Point mutations in a nanobody against a DUF2835 domain-containing protein

The target is a DUF2835 domain-containing protein from Alteromonadaceae.

Target sequence: MLSSYFFTLDVSYTECQSLYSGSFFDVVLVAENGTRVQVPINLLKQHINSRGIYGRFRLLTDQNHKAIAFERLR

Starting nanobody (VHH), numbered sequentially along the chain: QVQLQESGGGLVQPGGSLRLSCAASGFTFSKYDMSWVRQAPGEGREWVSYISHNGGRTYYADSVKGRFTIARDNVKNTLYLLMDSLKSDDTAVYYCAREGLELTRRRPTIVFDVWGQGTQVTVSS

Folding the sequences together gives this model.
């Protein structure tokens, strides 16, 4: 069974530098409904561009809360 | 399953020493920065010390500088806190905590995302 979580992100390019500054392999994202979901940081980094990370995103997880997909919706 | 388990607490006289250990399992310990945090009776949690993932950087709260030493063994997946010259003010439950990254909307922040159950240290005269 898959679960969906939604995130509105507006992380400037400058703020994205924090994603590279430590030895972080995971990030806890806080969903629009307040749920805290731990995902591999590389799923987030795939969406970095000159604006940073901007948009509304959907995370799909399995029954063990393992991230399956992290996609921009708009 | 990600777990942290502290040990080594106990009753000690002022001026005494203790070594706390924190066994990590269920994650790649050598990839994470770690901290010790303590909570005295009736108080909030107080950060004590930090060590980087490779042990190359350490920091201490002013209240423990020169008395406490943080260390890690990435082969044994164990974090340590060596406490010397203990004072009654050091009486607390000591937690090891894994540092992680949290993002709500705009700014990634460092948070403690995994905690142990704590070990009691009591310093009494």
């Amino acid at each position: 069974m898959l679960s969906s979580y939604f995130f509105t992100l507006d992380v400037s390019y400058t703020e994205c530098q924090s994603l590279y500054s430590g030895s972080f392999f995971d990030v806890v994202l806080v969903a629009e409904n307040g749920t805290r979901v731990q995902v591999p940081i590389n799923l987030l980094k795939q969406h970095i561009n000159s604006r940073g990370i901007y948009g509304r995103f959907r995370l799909l997880t399995d029954q063990n809360h393992k991230a399956i997909a992290f996609e921009r919706l708009r | 399953q990600v777990q942290l388990q502290e040990s080594g607490g106990g009753l000690v006289q002022p001026g005494g020493s203790l070594r706390l250990s924190c066994a990590a399992s269920g994650f790649t310990f050598s990839k994470y920065d770690m901290s010790w945090v303590r909570q005295a009776p009736g108080e909030g949690r107080e950060w004590v010390s930090y060590i980087s993932h490779n042990g190359g950087r350490t920091y201490y709260a002013d209240s423990v500088k020169g008395r406490f030493t943080i260390a890690r063994d990435n082969v044994k997946n164990t974090l340590y806190l060596l406490m010397d010259s203990l004072k009654s003010d050091d009486t607390a439950v000591y937690y090891c905590a894994r540092e992680g990254l949290e993002l709500t909307r705009r700014r990634p922040t460092i948070v403690f995302d995994v905690w142990g159950q704590g070990t009691q240290v009591t310093v009494s005269s």

All structures and binding outcomes described here are computed predictions, and none comes from an assay.

1. Mutating Lys31 to Arg in CDR1 is computed to be favorable. Both side chains rest against target Phe25, so the contacts alone do not explain the gain, although the flat guanidinium group of arginine may suit an aromatic ring better. This mutant becomes the parent, the design on which further mutations are made.

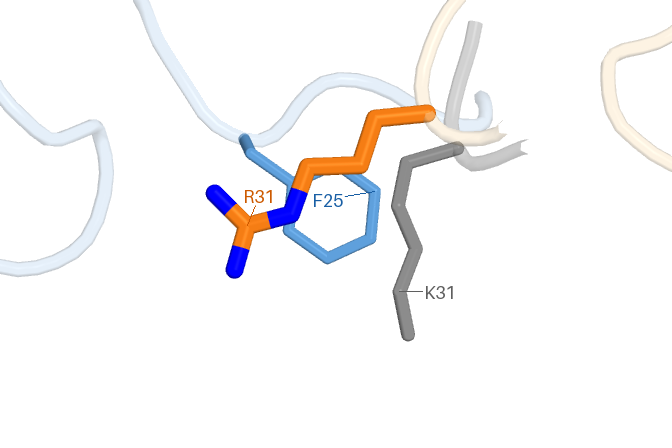
Lys31 to Arg beside target Phe25, with the old side chain in gray, the new one in orange and the target in blue. These views use one predicted model apiece and draw its polar contacts as dashes; the description keeps to bonds found in a majority of the models.

2. With Arg106 to Asn in CDR3, the nanobody is far less likely to bind, by the model. Arg106 lies against target Asp10 in the parent, whereas the mutant cannot be placed reliably on the target. A short, neutral amide probably cannot replace a long, positive side chain next to this carboxylate. The parent is kept.

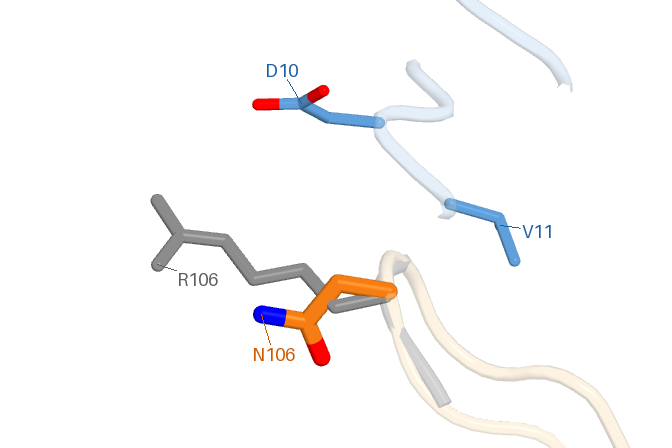
Arg106 to Asn, with target Asp10 and Val11.

3. Asp33 to Asn in CDR1 and Leu101 to Arg in CDR3 are together computed to be strongly unfavorable. In the parent, Asp33 hydrogen-bonds to target Ser23, while Leu101 contacts target Phe24 and Val27 and pairs its backbone with Val28. The mutant has no dependable bound structure and is dropped. A charge among hydrophobic residues is a plausible cause, but this pair does not separate the two mutations.

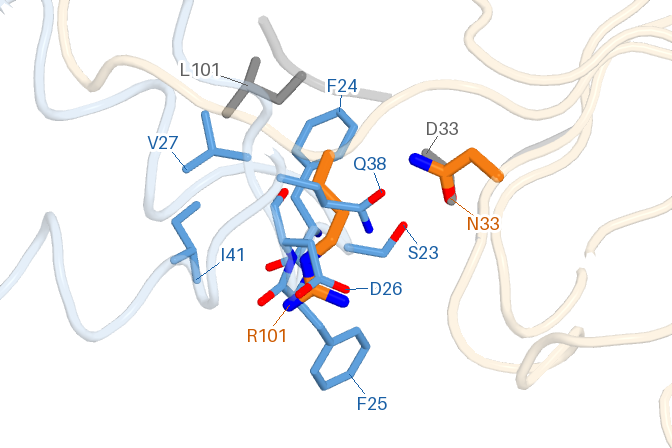
Asp33 to Asn and Leu101 to Arg, overlaid on the parent's pose near target Ser23, Phe24 and Val27.

4. Asp33 to Pro makes the nanobody far more likely to bind, by the model. The hydrogen bond to target Ser23 gives way to packing against target Phe24, which suggests that a compact, nonpolar ring is worth more here than the polar contact. Elsewhere, binder Arg31 gains a salt bridge with target Asp26, and binder Glu99 also reaches Phe24. Binder His53, Glu102 and Leu103 lose their packing against target Ser23, Val28 and Leu44, respectively. Pro33 is carried forward.

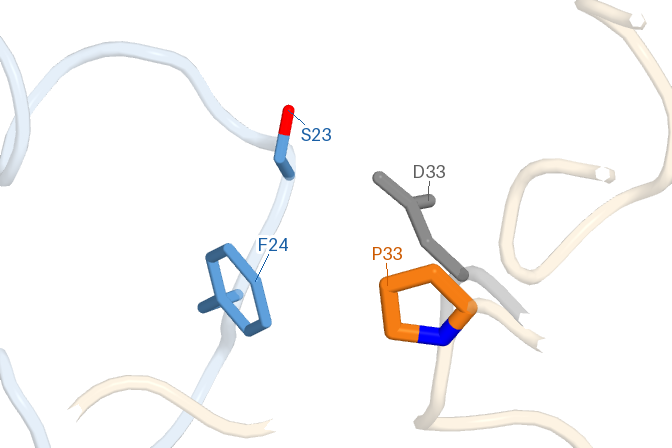
Asp33 to Pro, with target Ser23 and Phe24.

5. Leu101 to Gly in CDR3 is computed to be highly unfavorable. Glycine has no side chain to cover target Phe24 and Val27, and no convincing complex emerges. Its flexibility may also loosen the stretch of backbone that hydrogen-bonds to the target strand at Val28. Leu101 stays.

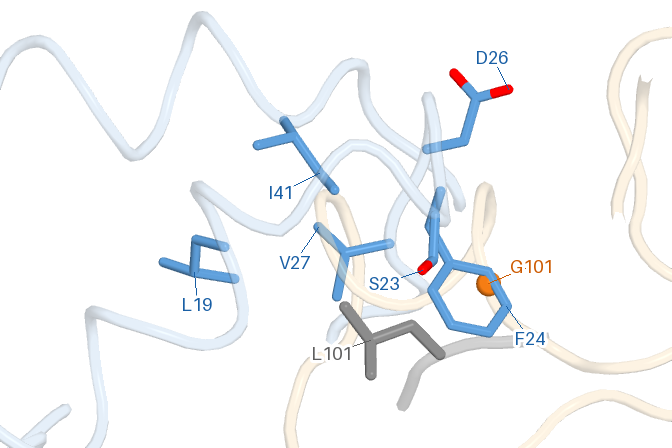
Leu101 to Gly, superimposed on the parent's pose near target Leu19, Phe24 and Val27.

6. The CDR3 mutant Gly100 to Met is about as likely to bind as the parent, by the model. Glycine only grazes target Phe24, while methionine lies against target Val28. There appears to be room for a larger side chain, but the added contact brings no predicted benefit, and the mutation is not adopted.

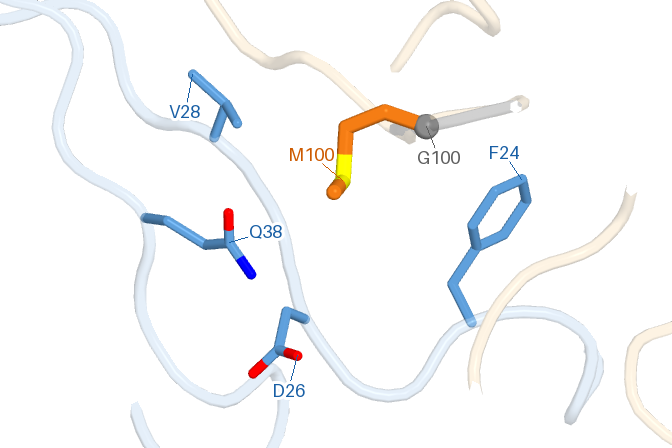
Gly100 to Met, with target Phe24, Asp26, Val28 and Gln38.

7. Changing Leu103 to Phe in CDR3 is computed to be strongly unfavorable. Leucine sits among target Leu9, Val11 and Leu29, with backbone hydrogen bonds to Val28 and Val30. Phenylalanine reaches target Leu19, Val27 and Leu44 but gives up Leu9 and the bond to Val30. Binder Glu99 and Pro108 also lose their packing against target Phe24 and Leu19, respectively. The ring seems too bulky to fit without shifting the loop, and the parent is retained.

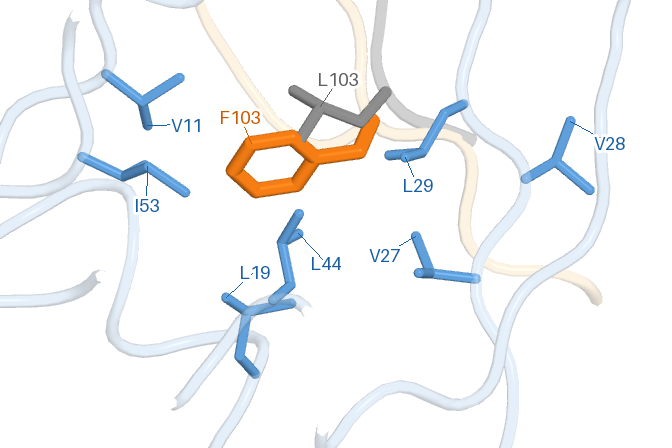
Leu103 to Phe among target Val11, Leu19, Val27, Leu29 and Leu44.

8. Ile110 to Val in CDR3 is computed to be roughly neutral. Both branched side chains contact target Phe24, so the extra carbon of isoleucine appears to matter little. The parent keeps Ile110.

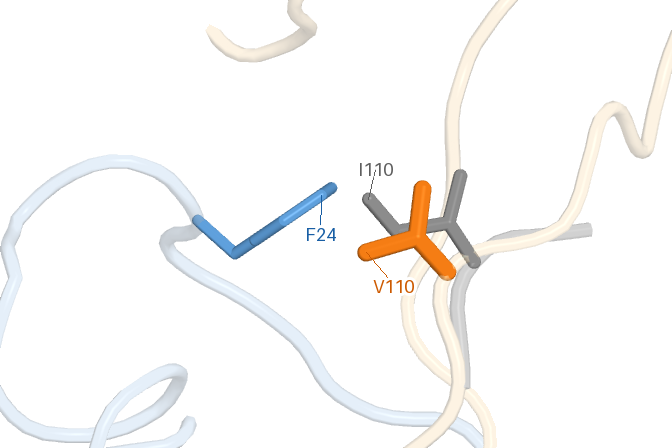
Ile110 to Val beside target Phe24.

9. Arg98 to Glu, at the base of CDR3, leaves the nanobody far less likely to bind, by the model. Arg98 has no consistent contact with the target, yet the mutant lacks a reliable binding mode, so direct contacts do not explain the result. The charge reversal might disturb the loop's shape or its attraction to acidic target residues. The mutant is set aside.

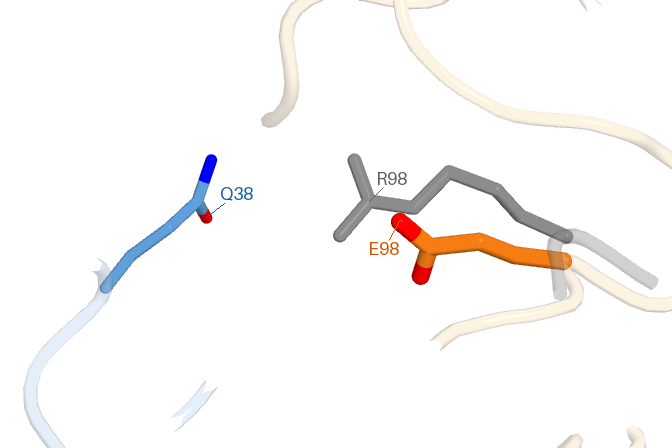
Arg98 to Glu, with target Gln38.

10. Pro33 to Lys in CDR1 is computed to be very unfavorable. Lysine lies against target Ser23 instead of Phe24. Binder His53 and Glu99 lose their packing with target Phe25 and Phe24, respectively, although binder Glu102 regains target Val28. Both lysine and the earlier aspartate contact Ser23 and fall well behind proline, suggesting that this site prefers compact, nonpolar packing to either charge. Pro33 remains.

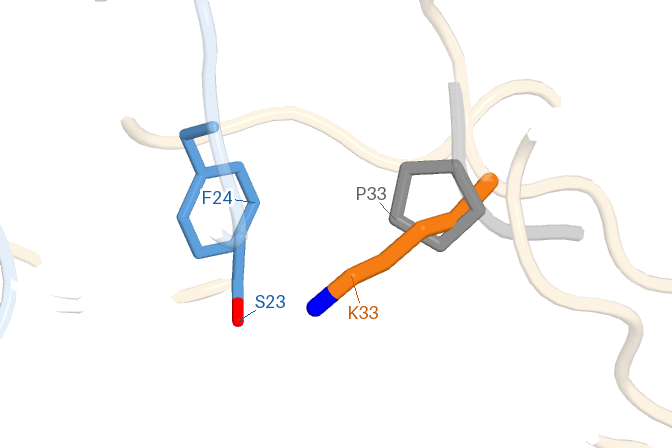
Pro33 to Lys, with target Ser23 and Phe24.

11. By the model, the CDR3 mutant Pro108 to Asn is much less likely to bind. Proline nestles against target Val11 and the helical residues Glu15 and Leu19, whereas the mutant's position on the target is uncertain. Asparagine probably sacrifices both a nonpolar surface and a restraint on the loop backbone. The parent is unchanged.

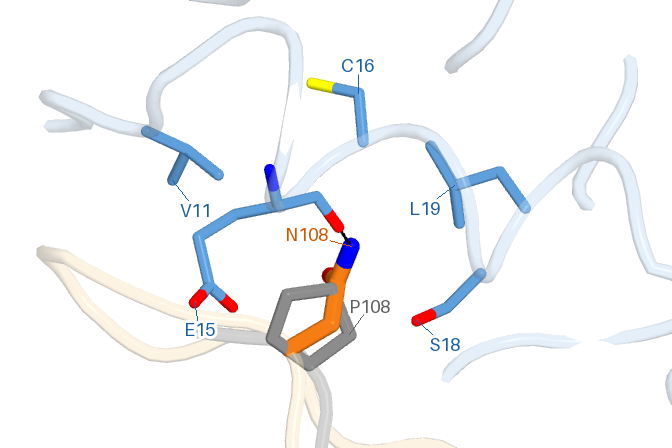
Pro108 to Asn near target Val11, Glu15, Ser18 and Leu19.

12. Arg105 to Leu in CDR3 is computed to be strongly unfavorable. The backbone hydrogen bond to target Asp10 persists, and leucine adds packing against target Thr8 and Leu9, so the contacts do not account for the decline. Loss of positive charge near Asp10 is one possible reason. Arg105 is kept.

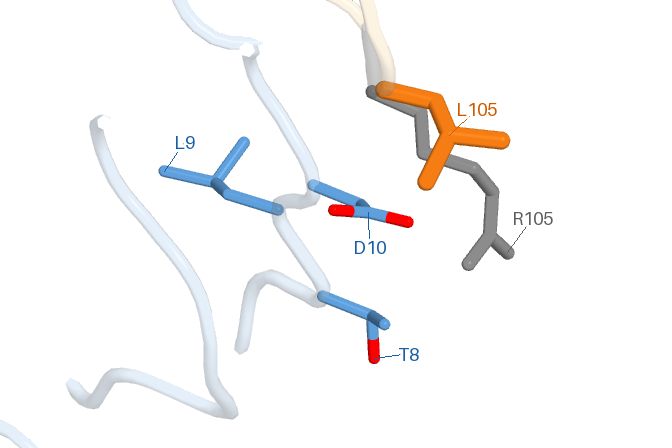
Arg105 to Leu, with target Thr8, Leu9 and Asp10.

13. The CDR3 double mutant Glu99 to Leu and Glu102 to Val is more likely to bind, by the model. Leu99 contacts target Phe24, as the glutamate did. Glu102 had packed against target Val30 and formed a salt bridge with Arg36, while Val102 only brushes these residues and target Val27 and Val28. A nonpolar partner for Phe24, or valine's preference for an extended backbone, may outweigh the lost salt bridge, but neither mutation can be credited alone. Both enter the parent.

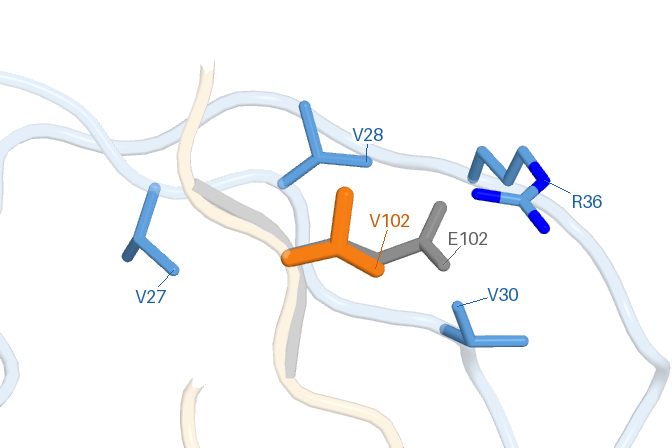
Glu102 to Val, with target Val27, Val28, Val30 and Arg36.

14. Gly100 to Asp is computed to be unfavorable. Like glycine, aspartate only skims target Phe24, and it adds marginal contacts with target Asp26, Val28 and Gln38. Since methionine was tolerated in an earlier parent, size is a less likely cause than a negative charge near Asp26. Gly100 stays.

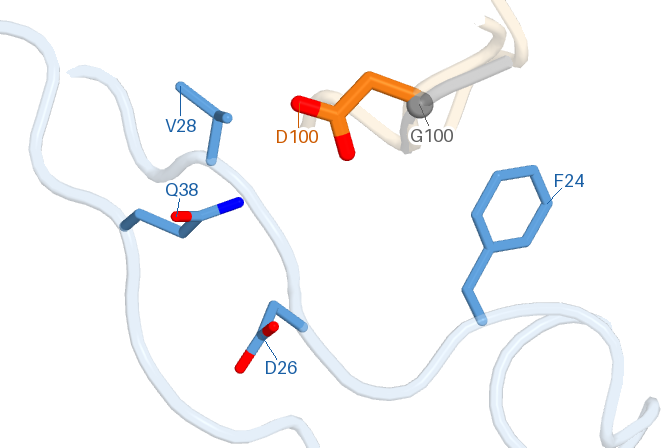
Gly100 to Asp, with target Phe24, Asp26, Val28 and Gln38.

15. Leu101 to Arg, now made alone, renders the nanobody far less likely to bind, by the model. Leucine's fit against target Phe24 and Val27 gives way to a poorly defined complex. Together with the glycine mutant, this points to a need for a hydrophobic side chain here. The same mutation could be enough to explain mutant 3, though the effect of Asn33 remains unknown. The parent is retained.

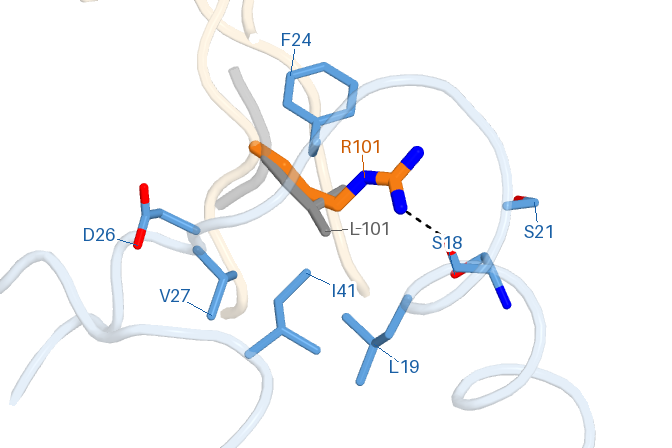
Leu101 to Arg near target Leu19, Phe24, Val27 and Ile41.

16. Combining Arg57 to Gly in CDR2 with Leu103 to Ile in CDR3 is computed to be unfavorable. Arg57 makes only glancing contact with target Ser21, and glycine makes no lasting contact. Ile103 preserves both backbone hydrogen bonds and the packing with target Leu29, but exchanges target Leu9 and Val11 for Val27. Binder Pro108 also loses target Leu19. Branching close to the backbone may fit this site less well, although a contribution from Gly57 cannot be excluded. Neither mutation is kept.

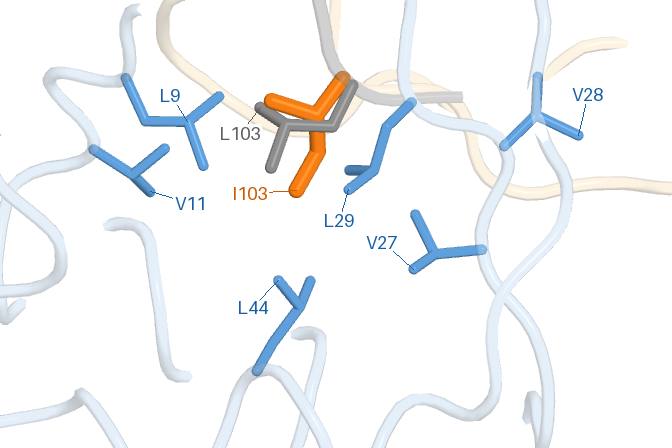
Leu103 to Ile among target Leu9, Val11, Val27 and Leu29.

17. With Leu103 to Tyr, the nanobody is much less likely to bind, by the model. Like phenylalanine, tyrosine loses target Leu9 and reaches Leu19, Val27 and Leu44, while binder Pro108 again parts from target Leu19. Both backbone hydrogen bonds survive and binder Val102 gains packing with target Val28, so the shared problem is probably the bulk of the aromatic ring. Leu103 remains.

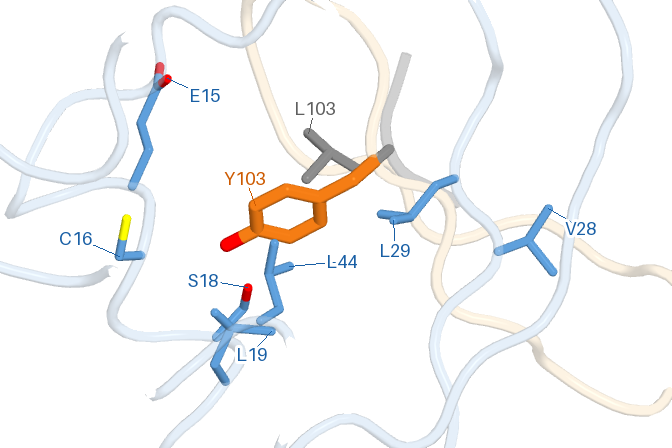
Leu103 to Tyr near target Leu19, Val28, Leu29 and Leu44.

18. Leu101 to Val together with Leu103 to Val is computed to be unfavorable. Val101 keeps leucine's contacts. Val103 retains its backbone bonds and target Leu29, but trades target Leu9 and Val11 for Val27 and Leu44. Binder His53 gains hydrogen bonds to target Ser23, and binder Val102 packs against target Val28. Meanwhile, binder Arg31 loses its salt bridge with target Asp26, and binder Tyr32 its hydrogen bond to target Gln38. The shorter side chains may reseat the nanobody, but their separate effects are unresolved. The parent is kept.

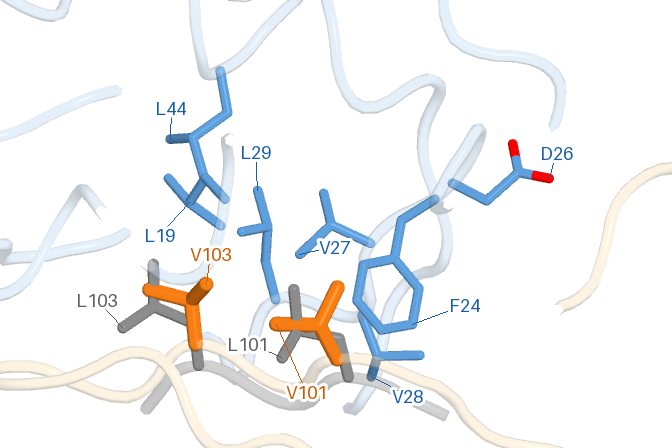
Leu101 to Val and Leu103 to Val, with target Phe24, Val27, Val28, Leu29 and Leu44.

The best design is mutant 13, which carries Lys31 to Arg, Asp33 to Pro, Glu99 to Leu and Glu102 to Val. By the model, it is far more likely to bind than the starting nanobody, and its interface is predicted with confidence.

Final sequence: QVQLQESGGGLVQPGGSLRLSCAASGFTFSRYPMSWVRQAPGEGREWVSYISHNGGRTYYADSVKGRFTIARDNVKNTLYLLMDSLKSDDTAVYYCARLGLVLTRRRPTIVFDVWGQGTQVTVSS

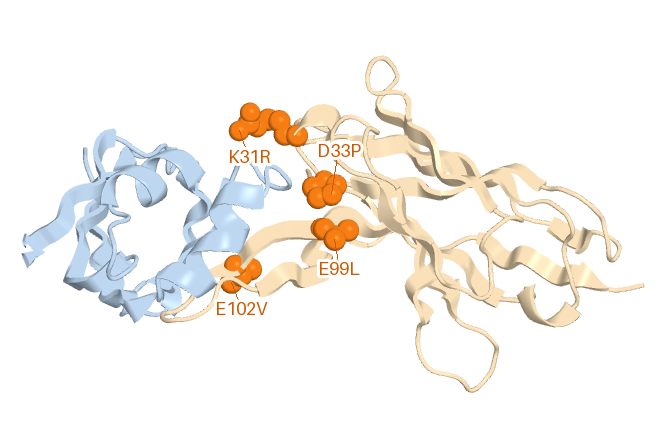
The whole final complex, with the target in pale blue, the nanobody in pale orange and the side chains that differ from the start as orange spheres.

Against this target, the predictions favor a CDR3 whose backbone pairs with target Val28, Val30 and Asp10, anchored by leucines at binder positions 101 and 103. Leu101 covers target Phe24 and Val27, and Leu103 fits among target Leu9, Val11 and Leu29. Every replacement tried at 103 loses the Leu9 contact. Around target Phe24, the favored residues are nonpolar: proline at binder position 33, isoleucine or valine at 110, and leucine at 99, which was tested only alongside Val102. Binder Pro108 extends the nonpolar packing to target Leu19.

The predictions also favor arginine at binder position 31, beside target Phe25 and Asp26, at 105 and 106, near target Asp10, and at 98, despite its lack of a steady contact. They disfavor glycine or arginine at 101, aromatic rings at 103, aspartate or lysine at 33, asparagine at 108, and acidic residues at 98 or 100. Added contacts alone do not ensure better predicted binding, as the shape and charge of each side chain appear to matter more.